Researcher: The target is a DUF6593 domain-containing protein from Agaricales, with this sequence: MASVVLLQFGSDPFSFRFEDLQGRPAFTLGIVVNRILASQYPTLVMKLTREAPWSQQYASIMGPSNSFFYFGPRTSPGYIVYGNNPLNLPMSHLMRQERDKSSSRYFTSQSGNNYKWRMSNTRMECMDGRTLLASWDLSSPEDDFHARLTIKPSGLHIVTEIVTTLILNRMAQDLSWQ

The starting design is a 77-residue minibinder: SKEILKIFLDLAQILAELILKFPPEKQEELYEEIKPILVKEAKKNGLSQKEIDEIVLKFNFYYYKGVFRNEEERKKQ

Modelled complex:
Amino acid sequence: MASVVLLQFGSDPFSFRFEDLQGRPAFTLGIVVNRILASQYPTLVMKLTREAPWSQQYASIMGPSNSFFYFGPRTSPGYIVYGNNPLNLPMSHLMRQERDKSSSRYFTSQSGNNYKWRMSNTRMECMDGRTLLASWDLSSPEDDFHARLTIKPSGLHIVTEIVTTLILNRMAQDLSWQ
Amino acid sequence: SKEILKIFLDLAQILAELILKFPPEKQEELYEEIKPILVKEAKKNGLSQKEIDEIVLKFNFYYYKGVFRNEEERKKQ
Repeated sequence: MASVVLLQFGSDPFSFRFEDLQGRPAFTLGIVVNRILASQYPTLVMKLTREAPWSQQYASIMGPSNSFFYFGPRTSPGYIVYGNNPLNLPMSHLMRQERDKSSSRYFTSQSGNNYKWRMSNTRMECMDGRTLLASWDLSSPEDDFHARLTIKPSGLHIVTEIVTTLILNRMAQDLSWQ
Repeated sequence: SKEILKIFLDLAQILAELILKFPPEKQEELYEEIKPILVKEAKKNGLSQKEIDEIVLKFNFYYYKGVFRNEEERKKQ
């Protein structure tokens, strides 16, 4: 089975989409709550949608299609909720570092397995031990897309968690979370 | 102070869930009225800004999680 390629359209970390090579929407990220009138404690909630026409092509992709990012004040780390799962996941538990200055951050999947993101300036790699599950690569200026996400067949069963933690790790970099 | 923080975190959850028992048109009004009161009381009890941020996060989380859950349930009907 060949790797799955998704192209990211949009460079805004709070709003973008992934499409497959045929142009089918695969994931859509957007803001669903932004309380601009809450001057002291503004509230931000994002929603990640895994689009059914794309995901239904892959039997290994399971679980709820919507995931929610509940941010703390001033866009600080908060919680992740997959669908209507009653378990709230602190964002910090999905971006763990074992050492200061490490280029790697770890997460535990809903099934209890541990994975990591290895990060560099233009590339991010999701790993299961030494096995590459997915890679995210910034595009070239000539390209009409922002980035390319390549998912190995062995990563498809956790693709929603791969995309969710990708978003978190990119936000941690952009917002200098620590 | 950790005991006080825990009380406020529990209170934040309880208040958010209580608001969700009201009609939807009333919920936003109550949310906006209660949030600053919760912050004011936390400050009066000597909680730090970091602790208050945690309380606000928990309040917002349980409130909006409930709003979205309830909206989903209404769409299925």

Where does it sit?

Modeller: Across the target's strands and neighboring loops. Every structure and outcome here is a prediction, and none rests on a binding measurement. The binder's second helix pairs E28 and E32 with the target's R35. Its third helix lays L57 against the target's G72, G78 and Y79, F61 against Y70, Y79, V81 and N88, and Y64 and F68 over V33, V45 and Y70.

Researcher: What does K43R do in the second helix?

Modeller: It scores level with the start, which remains the running best. The lysine only grazes the target's Q40, whereas arginine hydrogen-bonds to Y41. That bond brings no evident gain.

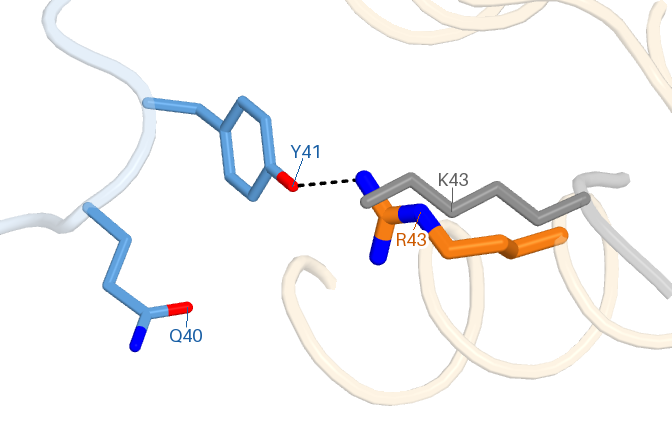
K43R beside the target's Q40 and Y41, with the old side chain gray, the new one orange and target residues blue. The close-ups each come from a single predicted structure, whose polar contacts are dashed; only those that persist from model to model count as bonds in the text.

Researcher: What about D53V, L57Y, K65W and R69Q in the third helix?

Modeller: This mutant scores far below the start and cannot be placed reliably. Valine cannot keep D53's salt bridge to the target's R74, and tryptophan is much bulkier than K65, which hydrogen-bonds to the backbone of P86. Without a trustworthy structure, the cause stays open.

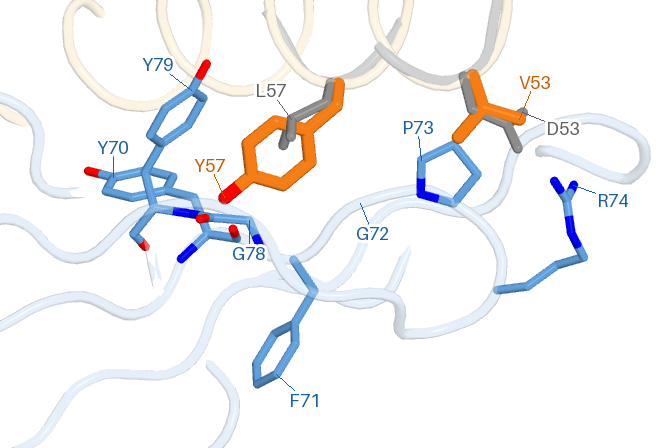
L57Y and D53V laid onto the earlier pose, near the target's P73, R74 and Y79.

Researcher: And E28D, Y31Q and F68K?

Modeller: They score about even with the start and are not kept. The binder adopts another pose, losing E28's salt bridge to the target's R35, Y31's hydrogen bond to T43 and F68's hydrophobic contacts. Since the pose differs, the tie says little about those contacts' worth.

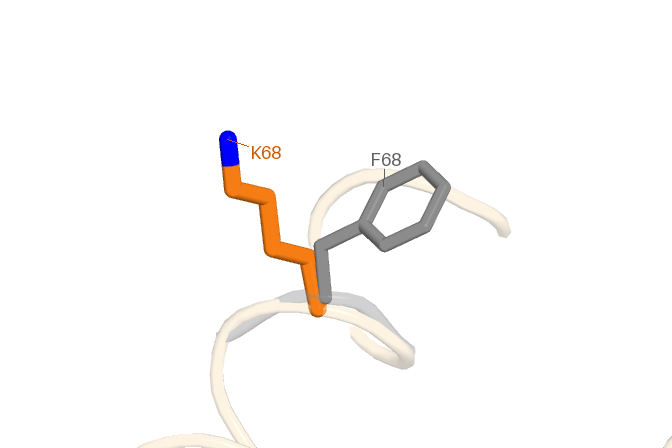
F68K with the old binder laid onto the new pose, and no target residue close enough to draw.

Researcher: Suppose E28D comes with E32T, D53S and Y64F?

Modeller: That is computed to be strongly unfavorable, with no dependable pose. The binder's E28, E32 and Y64 all engage the target's R35, and D53 pairs with R74. Shortening one acid and removing the other acids and the tyrosine hydroxyl may leave these arginines short of partners.

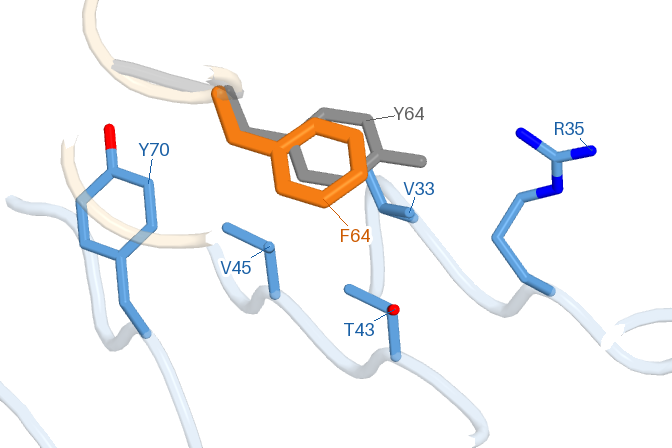
Y64F laid onto the earlier pose, among the target's V33, R35, T43, V45 and Y70.

Researcher: How do D53A, L57D and Y64F fare?

Modeller: They score below the start. The binder shifts to a different pose in which none of these positions holds a steady contact. Aspartate at 57 plausibly suits the glycine and tyrosine surface of the target poorly, since burying charge is costly, but it is not tested alone.

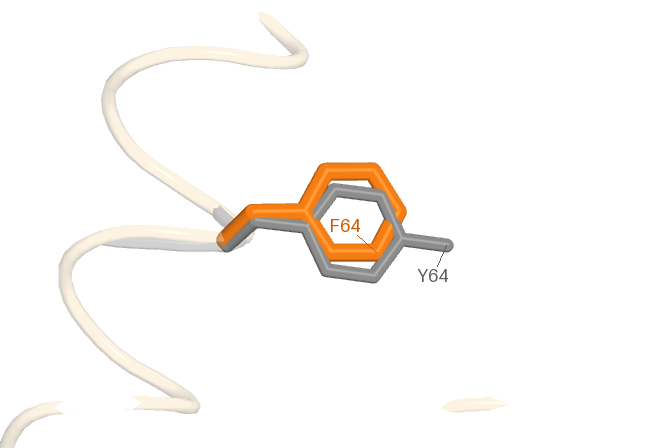
Y64F with the old binder laid onto the new pose, and no target residue near enough to show.

Researcher: What happens with V56I in the third helix?

Modeller: The outcome is essentially unchanged, so the start stays. Valine touches the target's Y41 and P73, while the slightly larger isoleucine keeps only P73.

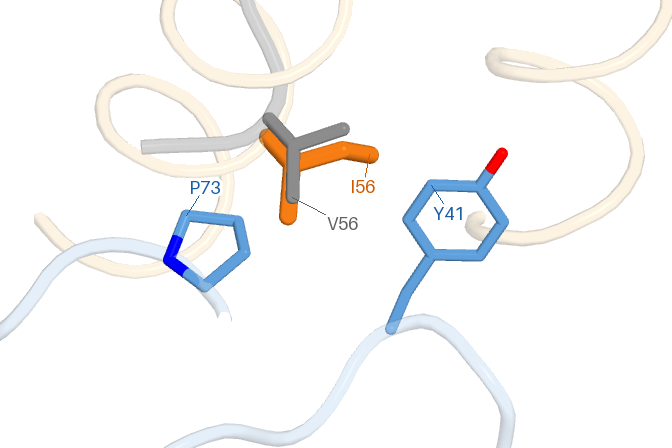
V56I next to the target's Y41 and P73.

Researcher: And I52S, L57I, N60S and F61R?

Modeller: Far below the start is where this mutant scores, and its placement is uncertain. Serines replace I52, which leans on the target's Y41, and N60, which hydrogen-bonds to T43. Arginine puts charge where F61 meets Y70, Y79 and V81. Any of these could contribute.

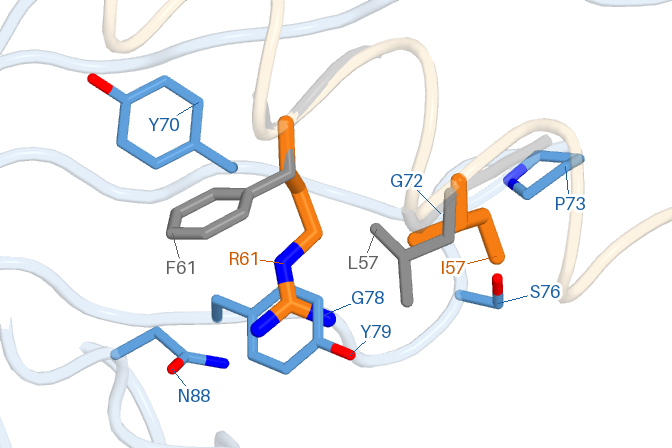
L57I and F61R laid onto the earlier pose, near the target's Y70, G72, Y79 and N88.

Researcher: What does L57F do by itself?

Modeller: It is computed to be favorable and becomes the running best. Leucine touches the target's G72, G78 and Y79, while phenylalanine covers F71, G72, P73 and Y79. A flat ring probably fits well where glycine leaves the loop backbone exposed. Elsewhere, the binder's K65 and E72 gain hydrogen bonds to the target's N88 and N66, while Y31 and K35 lose theirs.

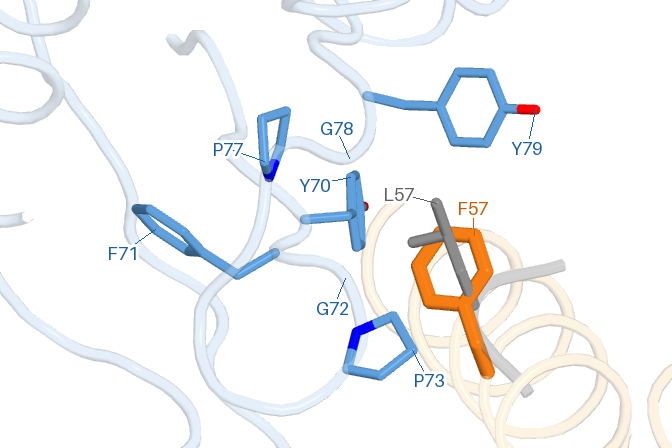
L57F among the target's F71, G72, P73 and Y79.

Researcher: What if L18A, K35G and D53A are added?

Modeller: This mutant scores above the running best and takes its place. Alanine at 53 gives up the salt bridge to the target's R74 but nestles against Y41 and P73, so that bridge is evidently dispensable here. Position 18, in the first helix, has no steady contact either way, and 35 only brushes the target. The binder's Y31 and P36 now reach the target's L37, and V39 reaches A38. No one replacement can take the credit.

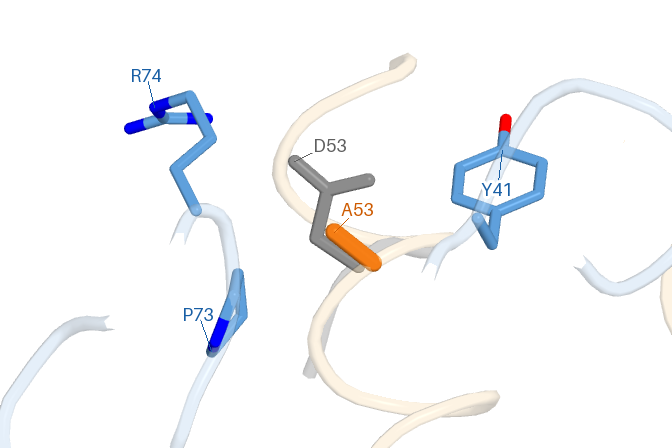
D53A beside the target's Y41, P73 and R74.

Researcher: How about K43L, A53N, F59I and F61Y?

Modeller: They score far below the running best. Leucine loses K43's hydrogen bond to the target's Q40, and isoleucine loses F59's contact with L37. Y61 keeps the phenylalanine's neighbors and adds a hydrogen bond to N88, but the binder's F57 slips off P73. The scattered losses may outweigh the gain.

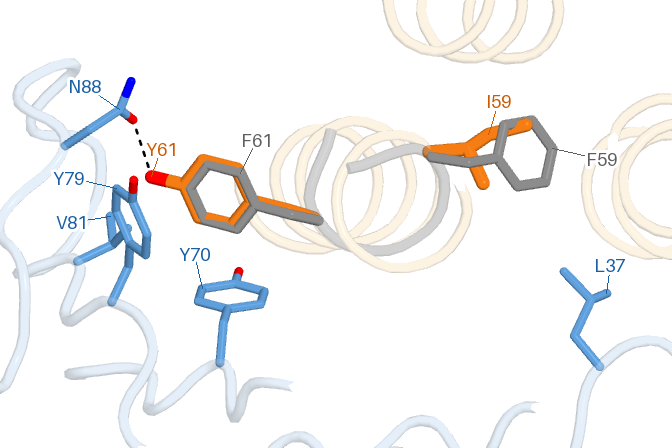
F61Y and F59I with the target's L37, Y70, Y79, V81 and N88.

Researcher: And V56T, F61M and K75I?

Modeller: These are computed to be highly unfavorable. Threonine keeps valine's contacts but brings a hydroxyl up to the target's L37 and Y41, and methionine no longer reaches V81. Isoleucine removes the positive charge of K75 from beside the target's K47, which should help. The contacts hardly account for so large a drop.

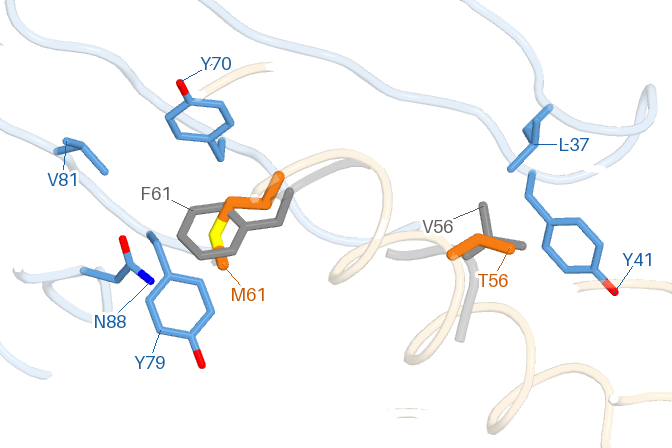
F61M and V56T near the target's L37, Y41, Y70, Y79 and V81.

Researcher: What comes of P36L, F57L and R69D?

Modeller: The mutant scores below the running best. Leucine at 57 retains only the target's G72, which fits the earlier advantage of the ring. However, position 36 also moves from L37 to A38, and aspartate loses R69's hydrogen bond to the backbone of N84, so the blame may be shared.

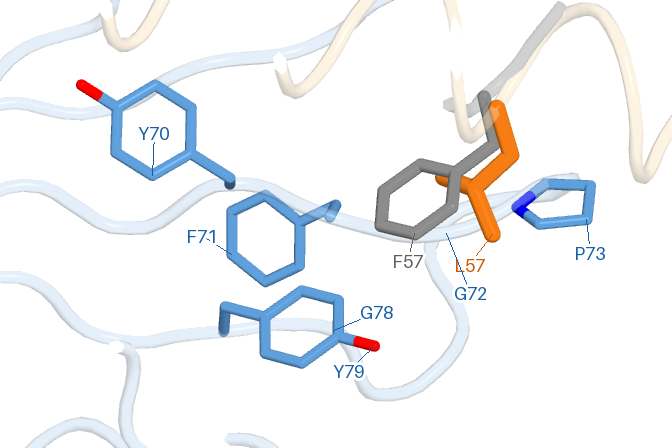
F57L beside the target's F71, G72, P73 and Y79.

Researcher: What about V56Q, F61Y, E72G and E73Q?

Modeller: Together they are computed to be very unfavorable. Polar glutamine at 56 leaves the target's L37 and Y41 for S39. The hydrogen bonds from the binder's E72 to N66 and E73 to N84 disappear, and glycine may loosen the helix. Y61 again bonds to N88 without rescuing the mutant.

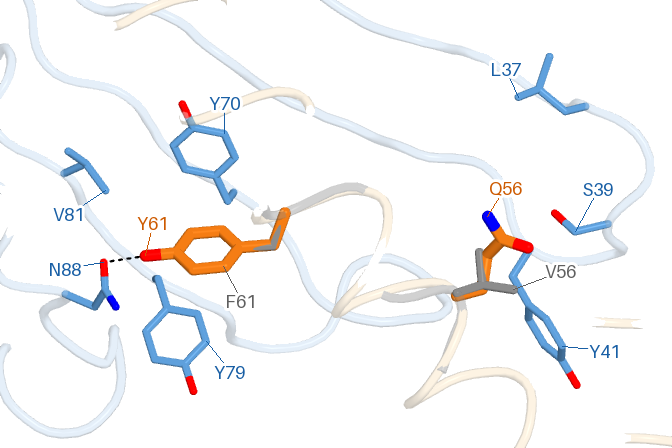
F61Y and V56Q with the target's L37, S39, Y41, Y70, Y79 and N88.

Researcher: And V39A, A53M and F61S?

Modeller: This set scores far below the running best. Serine at 61 touches only the target's Y70, giving up Y79, V81 and N88, and alanine at 39 loses A38. Methionine at 53 additionally reaches P42, but the binder's V56 leaves L37 and F57 leaves P73. Thinner hydrophobic coverage is a plausible cause.

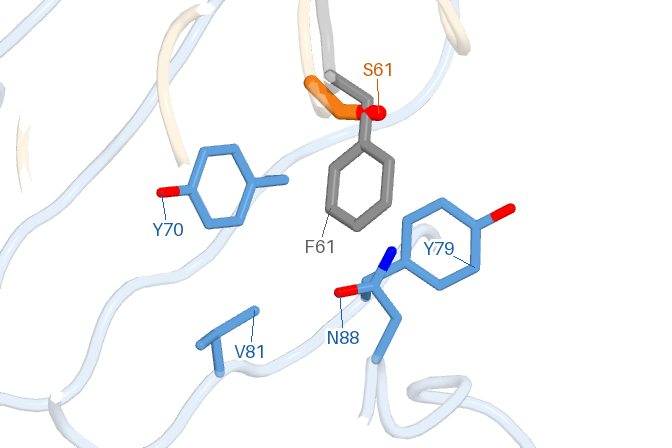
F61S facing the target's Y70, Y79, V81 and N88.

Researcher: How do K50D, E54W, K58I and F61V do?

Modeller: They score above the running best and are carried forward. Third-helix positions 50, 54 and 58, previously without steady contacts, all engage the target: D50 forms a salt bridge with R74, W54 rests on P73, and I58 meets Y79. The smaller V61 keeps Y70 and Y79, while the binder's F57 trades P73 for Y70 and G78. The wider footprint probably helps, though valine's own effect is unknown.

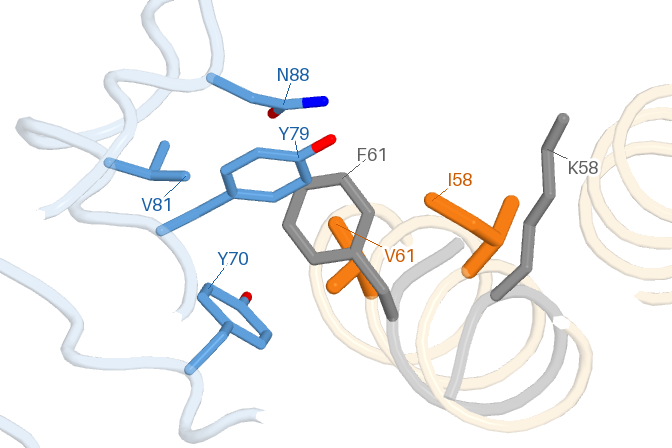
F61V and K58I near the target's Y70, Y79, V81 and N88.

Researcher: What about Q49E, F57W and Y64F?

Modeller: The combination is computed to be markedly unfavorable and is dropped. E49 adds a hydrogen bond to the target's Q40, and W57 adds one to the backbone of F71 while losing Y70. F64 lacks the hydroxyl that bonds to R35, and the binder's Y62 loses its bond to N88. Every mutant carrying Y64F scores lower, but none isolates it.

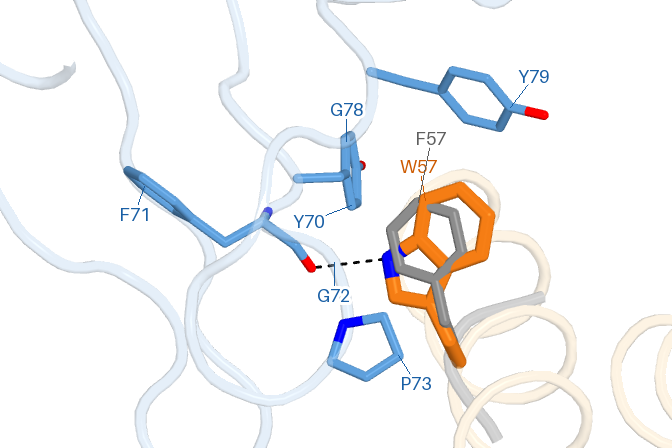
F57W among the target's Y70, F71, G72, P73, G78 and Y79.

Researcher: Which design is best overall?

Modeller: The one carrying L18A, K35G, K50D, D53A, E54W, L57F, K58I and F61V. It scores far above the start, with a confidently predicted interface. Its sequence is: SKEILKIFLDLAQILAEAILKFPPEKQEELYEEIGPILVKEAKKNGLSQDEIAWIVFIFNVYYYKGVFRNEEERKKQ

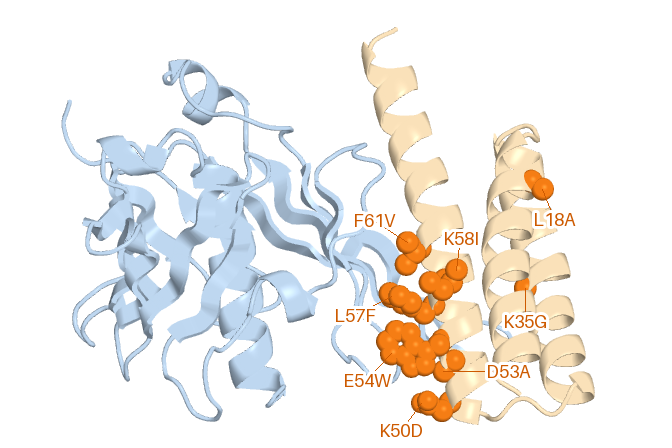
The final complex, with the target pale blue, the binder pale orange and side chains that differ from the start as orange spheres.

Researcher: What does this target want from a binder?

Modeller: The predictions favor a hydrophobic helix face with polar partners around it. The clearest preference is phenylalanine at binder position 57, over the target's G72 loop and Y79. Evidence from combined replacements supports alanine at 53, tryptophan at 54, and aliphatic residues at 56, 58 and 61, covering the target's L37, Y41, Y70, P73 and Y79.

The best design also keeps acids at 28 and 32 and tyrosine at 64 for the target's R35, aspartate at 50 for R74, asparagine at 60 for T43, and phenylalanine at 68 over V32 and V45. More tentatively, the predictions argue against charge at 57, polar side chains at 56 or 61, and stripping R35 of its partners. An extra hydrogen bond is not, by itself, a sign of better predicted binding.